Biochemist: How does a binder cover exposed aromatic side chains while accommodating the charged loops beside them? That is the problem at this site on the bulb-type lectin domain of LECRK4, a receptor-like kinase from indica rice.

The target sequence is: QNISLGTSLTTQGPNNAWLSPSGDFAFGFRPIDGNSSFYLLAIWFNKISDKTATWYAKTSEQEPQPIQVPSGSILQFTSTGVLSLRDPTNREVWNPGATGAPYASMLDTGNFVIAAAGGSTISWETF

The starting 94-residue minibinder is: QKLAEKLKELEKFLEKVVDDFMKFLEEEGGYSKEELKKIKELLEKAAKEVVERAKNVKTKEEAKEVLAEVKKEFGLSEWTKRIFYASVMFVLFQ

Predicted starting complex, target first:
């Protein structure tokens, strides 16, 4: 299922991840083992209780580090086609750089994609 | 040298993935201990084959082909192939 403009994920509650069509993969807030007040923005094996991750957002430094965000963080797919991760103080902590996307998708391949303007190509992907 | 390190990481990651599969099957139920042992051996062999063929993978397309071949040769489910493919992409291409 395509992810529509204006939708969001939160660390708490029922909307904490977007699932691939089969349910095999989830993209969203994964609690950090041993510290449930902090989360990765990750892709994980959704049918496996350990939620083994196969991607997570990293800082843009030369030696990238996993981005860790506290409870109350929000991932927004905005009305202007931007994907933006914000902490509880509303600071943007991660943005893949795509703009003007008509939709995004969590695919059954384990790839999360942001469609390019026009909708026929990929502007950004986790793969 | 860097490829060798990534292949070792892939091997370790796929060992975890096989353990994940076995935990899932045990929780689901309906498998005898003998069946679980045979499934685990099959998955371990398939994972080793993925690591071996990954030595020659240079593009995302080649990785996709390897996983399609291994799925067919070992009779893997689509779910297993998807998980192994995502694992290769995570370790080798990220």
């Amino acid at each position: 299922q395509n992810i529509s403009l204006g939708t969001s994920l939160t660390t708490q509650g029922p909307n904490n991840a977007w699932l691939s069509p089969s349910g095999d993969f989830a993209f969203g807030f994964r609690p950090i083992d041993g510290n449930s007040s902090f989360y990765l923005l990750a892709i994980w094996f959704n049918k496996i209780s350990d939620k083994t991750a196969t991607w997570y957002a990293k800082t843009s430094e030369q030696e990238p580090q996993p981005i860790q965000v506290p409870s109350g963080s929000i991932l927004q797919f905005t009305s202007t086609g931007v994907l933006s991760l914000r902490d509880p103080t509303n600071r943007e902590v991660w943005n893949p750089g795509a703009t003007g996307a008509p939709y995004a998708s969590m695919l059954d391949t384990g790839n999360f994609v942001i469609a390019a303007a026009g909708g026929s190509t990929i502007s950004w992907e986790t793969f | 040298q860097k490829l060798a390190e990534k292949l070792k990481e892939l091997e370790k990651f796929l060992e975890k993935v096989v353990d994940d599969f076995m935990k899932f099957l045990e929780e689901e139920g309906g498998y005898s201990k003998e069946e679980l042992k045979k499934i685990k051996e099959l998955l371990e062999k398939a994972a080793k084959e993925v690591v071996e063929r990954a030595k020659n993978v240079k593009t995302k397309e080649e990785a996709k082909e390897v996983l399609a071949e291994v799925k067919k040769e070992f009779g893997l489910s689509e779910w297993t192939k998807r998980i192994f493919y995502a694992s290769v992409m995570f370790v080798l291409f990220q």

Structural biologist: All the structures and binding effects here are computed, not measured. The binder meets the target mainly through helices 1 and 4. Each variant makes replacements in the template, meaning the best binder so far.

Biochemist: What happens with isoleucine in place of Val17 and arginine in place of Phe24, both in helix 1?

Structural biologist: Predicted binding is far weaker. Isoleucine keeps valine's contact with target Phe45 and adds Thr52. Arginine exchanges the ring's packing against target Lys47 for a hydrogen bond to its backbone. Binder Lys23 loses its salt bridge to target Asp50, but the contacts do not reveal which replacement is responsible.

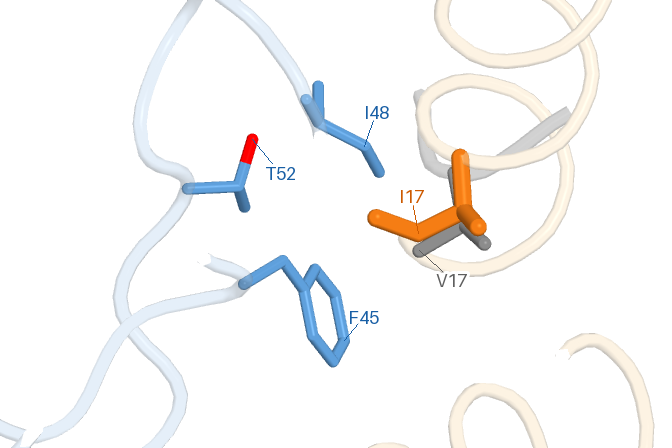
Isoleucine (orange) in place of Val17 (gray), with target Phe45, Ile48 and Thr52 in blue. In every panel, a dashed line is a polar contact in that particular model; a bond that most other predictions lack is treated as absent in the text.

Biochemist: And leucine in place of Ile83, in helix 4?

Structural biologist: It scores about level with the template, which stays. Isoleucine touches target Phe25 and Phe45, whereas leucine, branching farther from the backbone, keeps only Phe45. This aromatic patch seems to accept either hydrophobic shape.

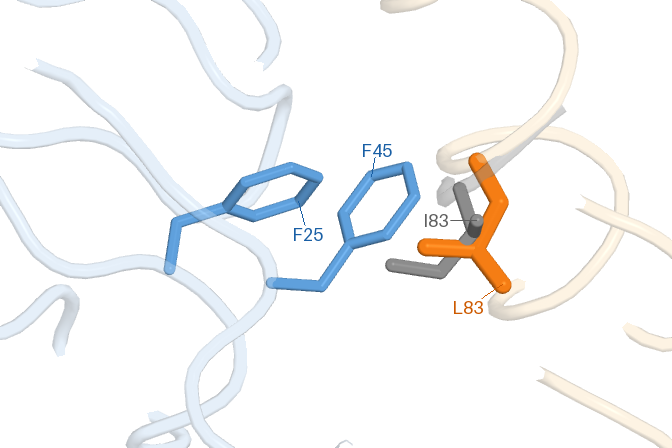
Leucine in place of Ile83, with target Phe25 and Phe45.

Biochemist: What about serine in place of Tyr85 and threonine in place of Ala86?

Structural biologist: That variant scores far below the template. In helix 4, tyrosine rests on target Phe127, and alanine on target Phe25 and Thr54. The variant cannot be placed reliably, so its contacts are unknown. Losing the ring, crowding alanine's space with a branched side chain, or both could be the cause.

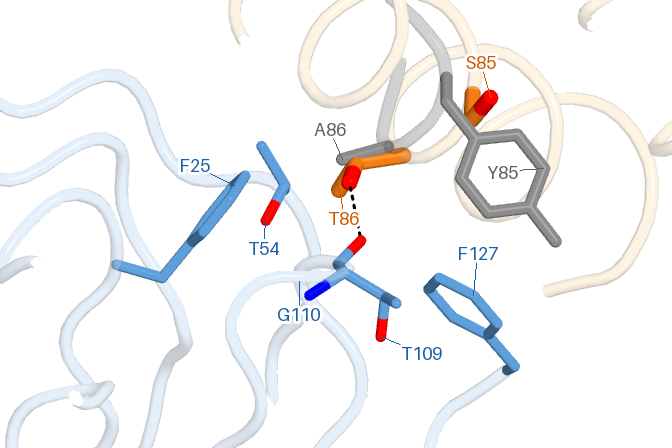
Serine in place of Tyr85 and threonine in place of Ala86, with target Phe25, Thr54, Thr109, Gly110 and Phe127.

Biochemist: How does histidine in place of Tyr85 fare?

Structural biologist: Predicted affinity rises sharply, and this becomes the template. The smaller ring only grazes target Phe127, while binder Lys60 now lies against that residue and binder Gln94 hydrogen-bonds to the backbone of target Tyr56. Histidine may let its neighbours settle better, but binder Lys60 and Arg82 also lose salt bridges, so the contacts do not fully explain the gain.

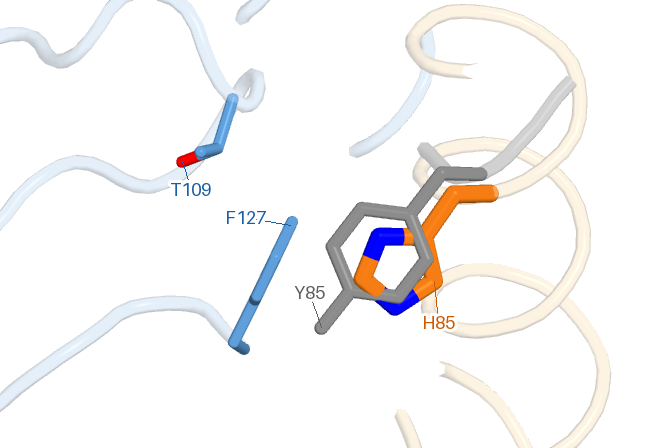
Histidine in place of Tyr85, with target Thr109 and Phe127.

Biochemist: And histidine in place of Met89, a turn along that helix?

Structural biologist: It is predicted to be tolerated, without benefit, so methionine stays. Both the flexible thioether and the more polar ring lie against target Phe127, suggesting some latitude in what covers it.

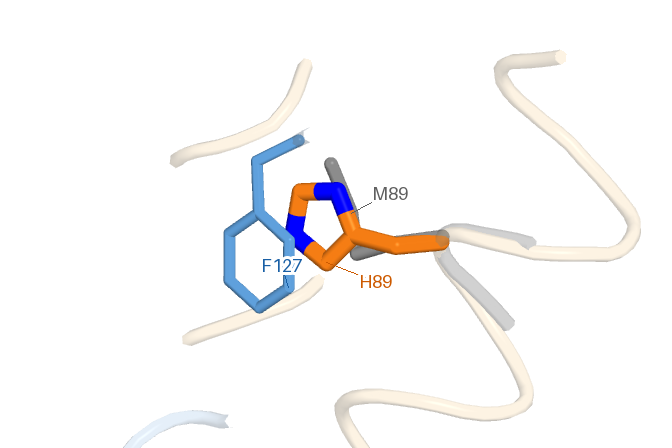
Histidine in place of Met89, with target Phe127.

Biochemist: What comes of leucine in place of Phe24 and asparagine in place of Arg82?

Structural biologist: The pair is slightly superior by the score, and both carry forward. Leucine sits against target Lys47, which phenylalanine only skims in the template. In helix 4, arginine's packing against target Asp108 gives way to a hydrogen bond with its backbone and contact with Thr109. A short amide may suit that loop, although neither replacement is tested alone.

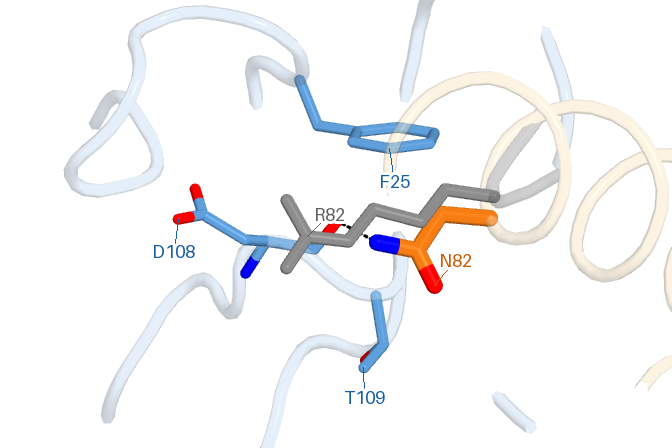
Asparagine in place of Arg82, with target Phe25, Asp108 and Thr109.

Biochemist: What about lysine in place of Asp20, in helix 1, with histidine in place of Asn82?

Structural biologist: Predicted affinity falls. Aspartate sits near the like charge of target Asp50, whereas lysine forms a salt bridge with it, and histidine keeps the bond to the backbone of target Asp108. That looks attractive, but binder Lys16 loses its own bridge to Asp50, and binder Phe13 and Ile83 lose aromatic contacts. The new bridge may merely displace an existing one.

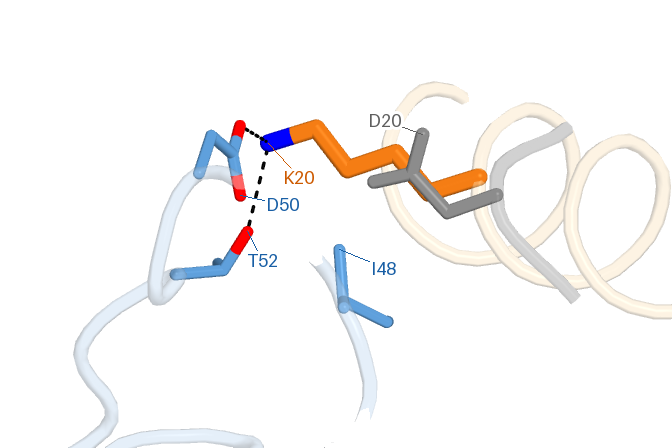
Lysine in place of Asp20, with target Ile48, Asp50 and Thr52.

Biochemist: How about glutamine in place of His85?

Structural biologist: Predicted binding is essentially unchanged, and histidine stays. In this template the ring rests against target Phe127, while glutamine only brushes Phe127 and Thr109. Close packing here is apparently dispensable with a polar side chain of similar size.

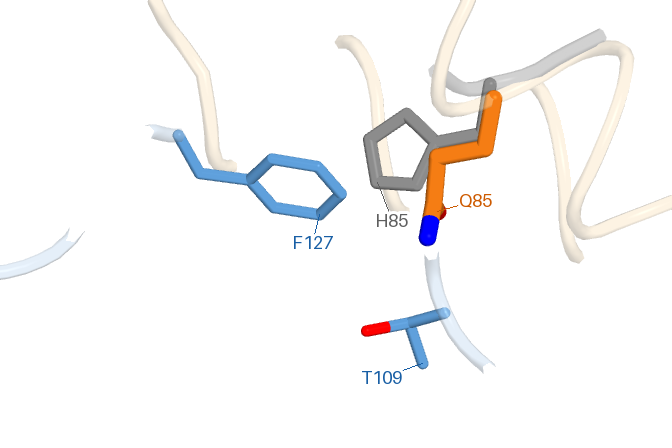
Glutamine in place of His85, with target Thr109 and Phe127.

Biochemist: What does leucine in place of Ile83 do on the current template?

Structural biologist: It scores slightly above the template and is kept. Again leucine holds target Phe45 and gives up Phe25, but now binder Trp79 gains contact with target Lys47. Since the same replacement is neutral on the starting binder, its small benefit probably depends on the surroundings.

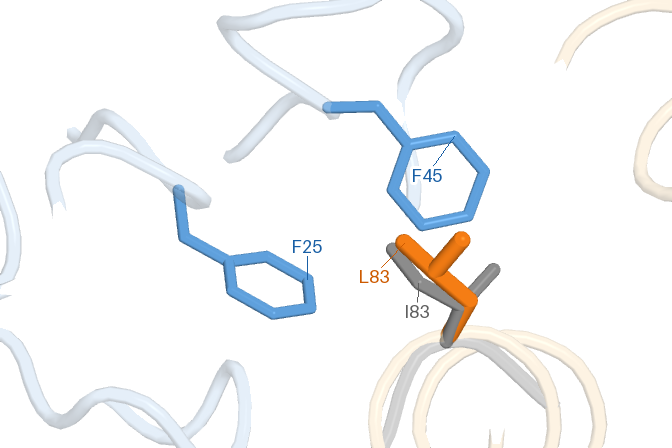
Leucine in place of Ile83, with target Phe25 and Phe45.

Biochemist: And lysine in place of Trp79 with phenylalanine in place of Met89, both in helix 4?

Structural biologist: Predicted affinity holds about steady, so neither is adopted. Tryptophan lies against target Asp24 and Lys47. Lysine forms a salt bridge with the former but approaches the latter's positive charge, effects that may cancel. Phenylalanine covers target Phe127, as methionine does.

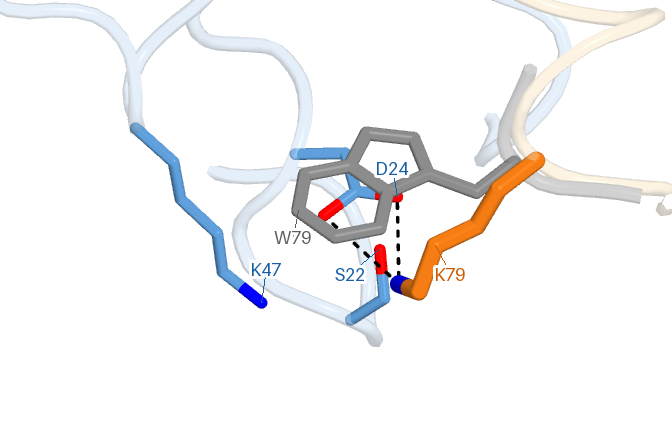
Lysine in place of Trp79, with target Ser22, Asp24 and Lys47.

Biochemist: What follows from arginine in place of Val17 and methionine in place of Lys60?

Structural biologist: The pair is predicted to be severely damaging. In the template, valine touches target Phe45, and lysine reaches from helix 3 to hydrogen-bond with the backbone of target Phe127. No trustworthy arrangement emerges for the variant. Plausibly, a charge is unwelcome on the hydrophobic patch, and methionine's side chain cannot supply lysine's bond.

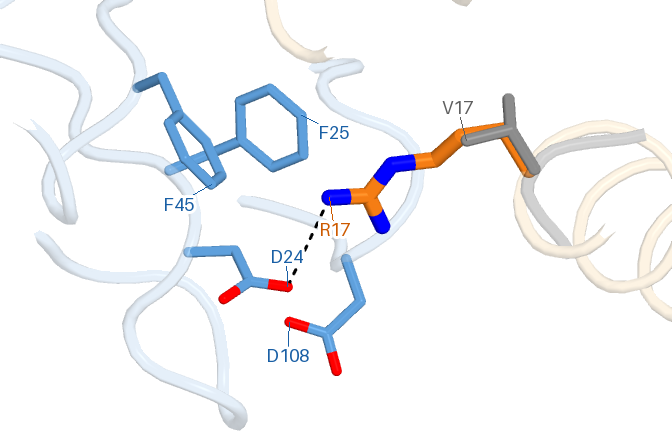
Arginine in place of Val17, with the old binder laid onto the new pose and target Asp24, Phe25, Phe45 and Asp108 drawn.

Biochemist: What about aspartate in place of Leu24 and valine in place of His85?

Structural biologist: This variant is inferior by the score. Aspartate trades leucine's now faint contact with target Lys47 for hydrogen bonds to Ser49, and valine still meets target Phe127. Binder Asp20 loses contact with target Ile48. The cost of desolvating aspartate, or valine's low helix propensity, might outweigh the new bonds.

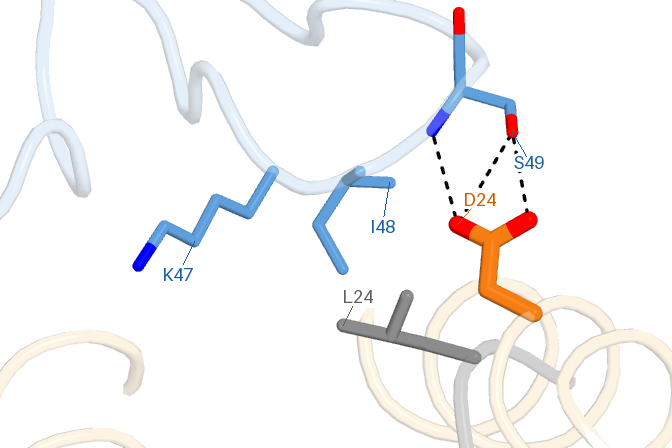
Aspartate in place of Leu24, with target Lys47, Ile48 and Ser49.

Biochemist: And tyrosine in place of Asp20 with methionine in place of Lys60?

Structural biologist: Predicted binding is much weaker. Tyrosine keeps aspartate's contact with target Ile48, adds Phe45 and Lys47, and hydrogen-bonds to target Asp24. Methionine still touches target Phe127 but loses the backbone bond. Binder Lys16 and Asn82 also lose their polar links to target Asp50 and Asp108, respectively. The added packing seems poor compensation, though either replacement could be responsible.

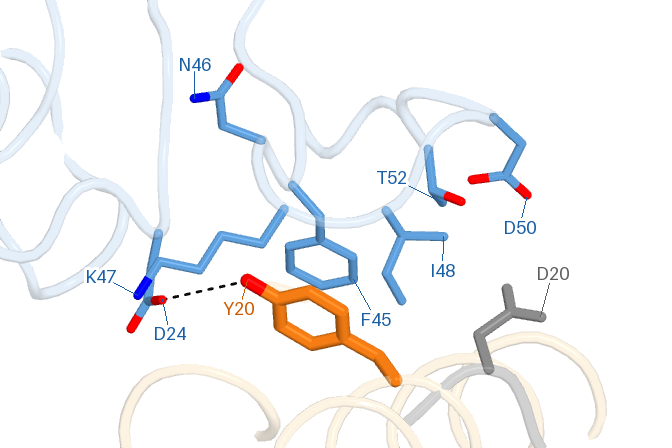
Tyrosine in place of Asp20, with target residues including Asp24, Phe45, Lys47, Ile48 and Asp50.

Biochemist: How do phenylalanine in place of Leu83 and asparagine in place of Gln94 fare?

Structural biologist: They score below the template. Phenylalanine adds target Asp24 and Phe25 to leucine's Phe45 contact. At the binder's C-terminus, the shorter asparagine still touches target Trp55 but loses glutamine's hydrogen bond to the Tyr56 backbone. Too much bulk at one position or too little reach at the other could explain it.

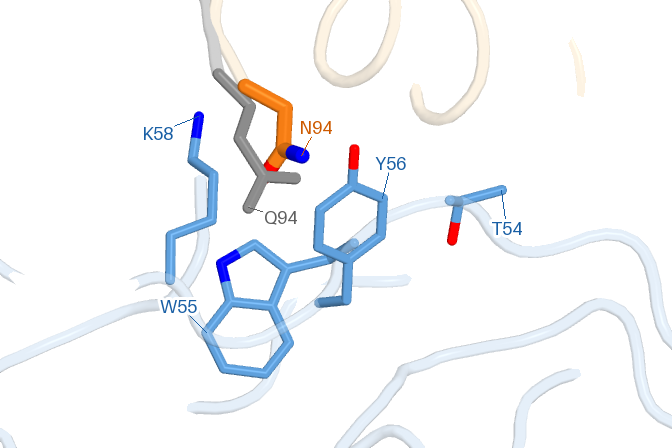
Asparagine in place of Gln94, with target Thr54, Trp55, Tyr56 and Lys58.

Biochemist: What about arginine in place of Trp79 and phenylalanine in place of Met89?

Structural biologist: Predicted binding is slightly stronger, and both are kept. Arginine replaces tryptophan's packing with a salt bridge to target Asp24, despite nearby Lys47, and phenylalanine maintains the contact with target Phe127. The neutral variant with lysine differs only at position 79, so arginine's longer reach and more diffuse charge may fit a little better.

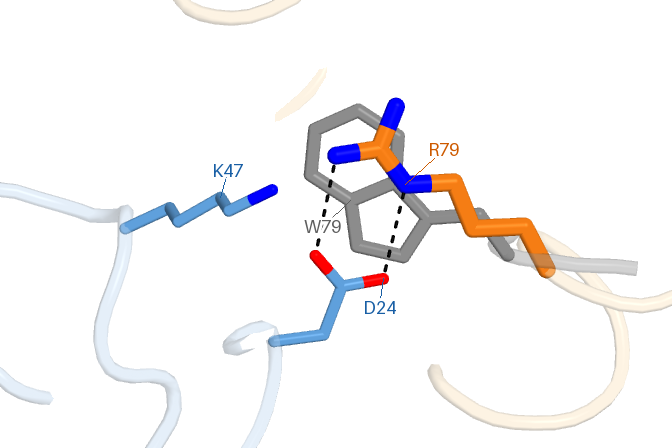
Arginine in place of Trp79, with target Asp24 and Lys47.

Biochemist: Which design is best overall?

Structural biologist: That last variant, which scores far above the start and has a confidently predicted interface. It carries Leu24, Arg79, Asn82, Leu83, His85 and Phe89, with histidine providing the only large step up.

Its sequence is: QKLAEKLKELEKFLEKVVDDFMKLLEEEGGYSKEELKKIKELLEKAAKEVVERAKNVKTKEEAKEVLAEVKKEFGLSERTKNLFHASVFFVLFQ

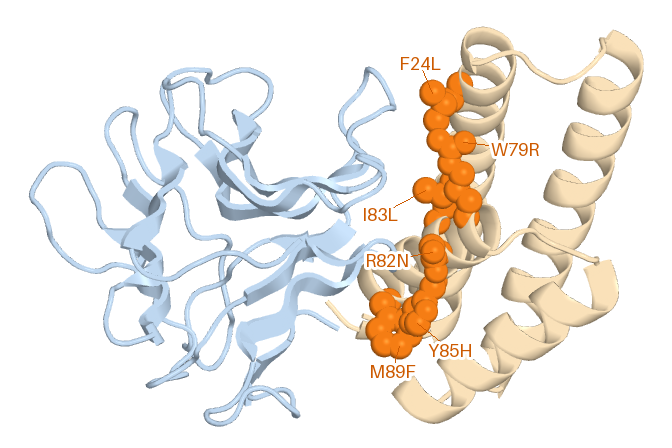
The final complex, with the target pale blue, the binder pale orange and side chains that differ from the start as orange spheres.

Biochemist: So what does this target want from a binder?

Structural biologist: The predictions favor a hydrophobic centre: binder Val17 and Leu83 against target Phe45, a small Ala86 against target Phe25 and Thr54, and binder Phe90, never varied, along the target's Thr54 to Tyr56 strand. Beside target Phe127, they favor histidine or glutamine at binder position 85, while position 89 accepts methionine, histidine or phenylalanine.

Around that centre, they favor binder Lys60, Asn82 and Gln94 hydrogen-bonding to the target backbone, with Lys16 and Arg79 pairing with target Asp50 and Asp24, respectively. They argue against charges at binder positions 17 and 24, lysine or tyrosine at 20, methionine at 60, and serine at 85 with threonine at 86, although each warning comes from paired replacements. Extra contacts appear to offer little when established polar links are lost along the way.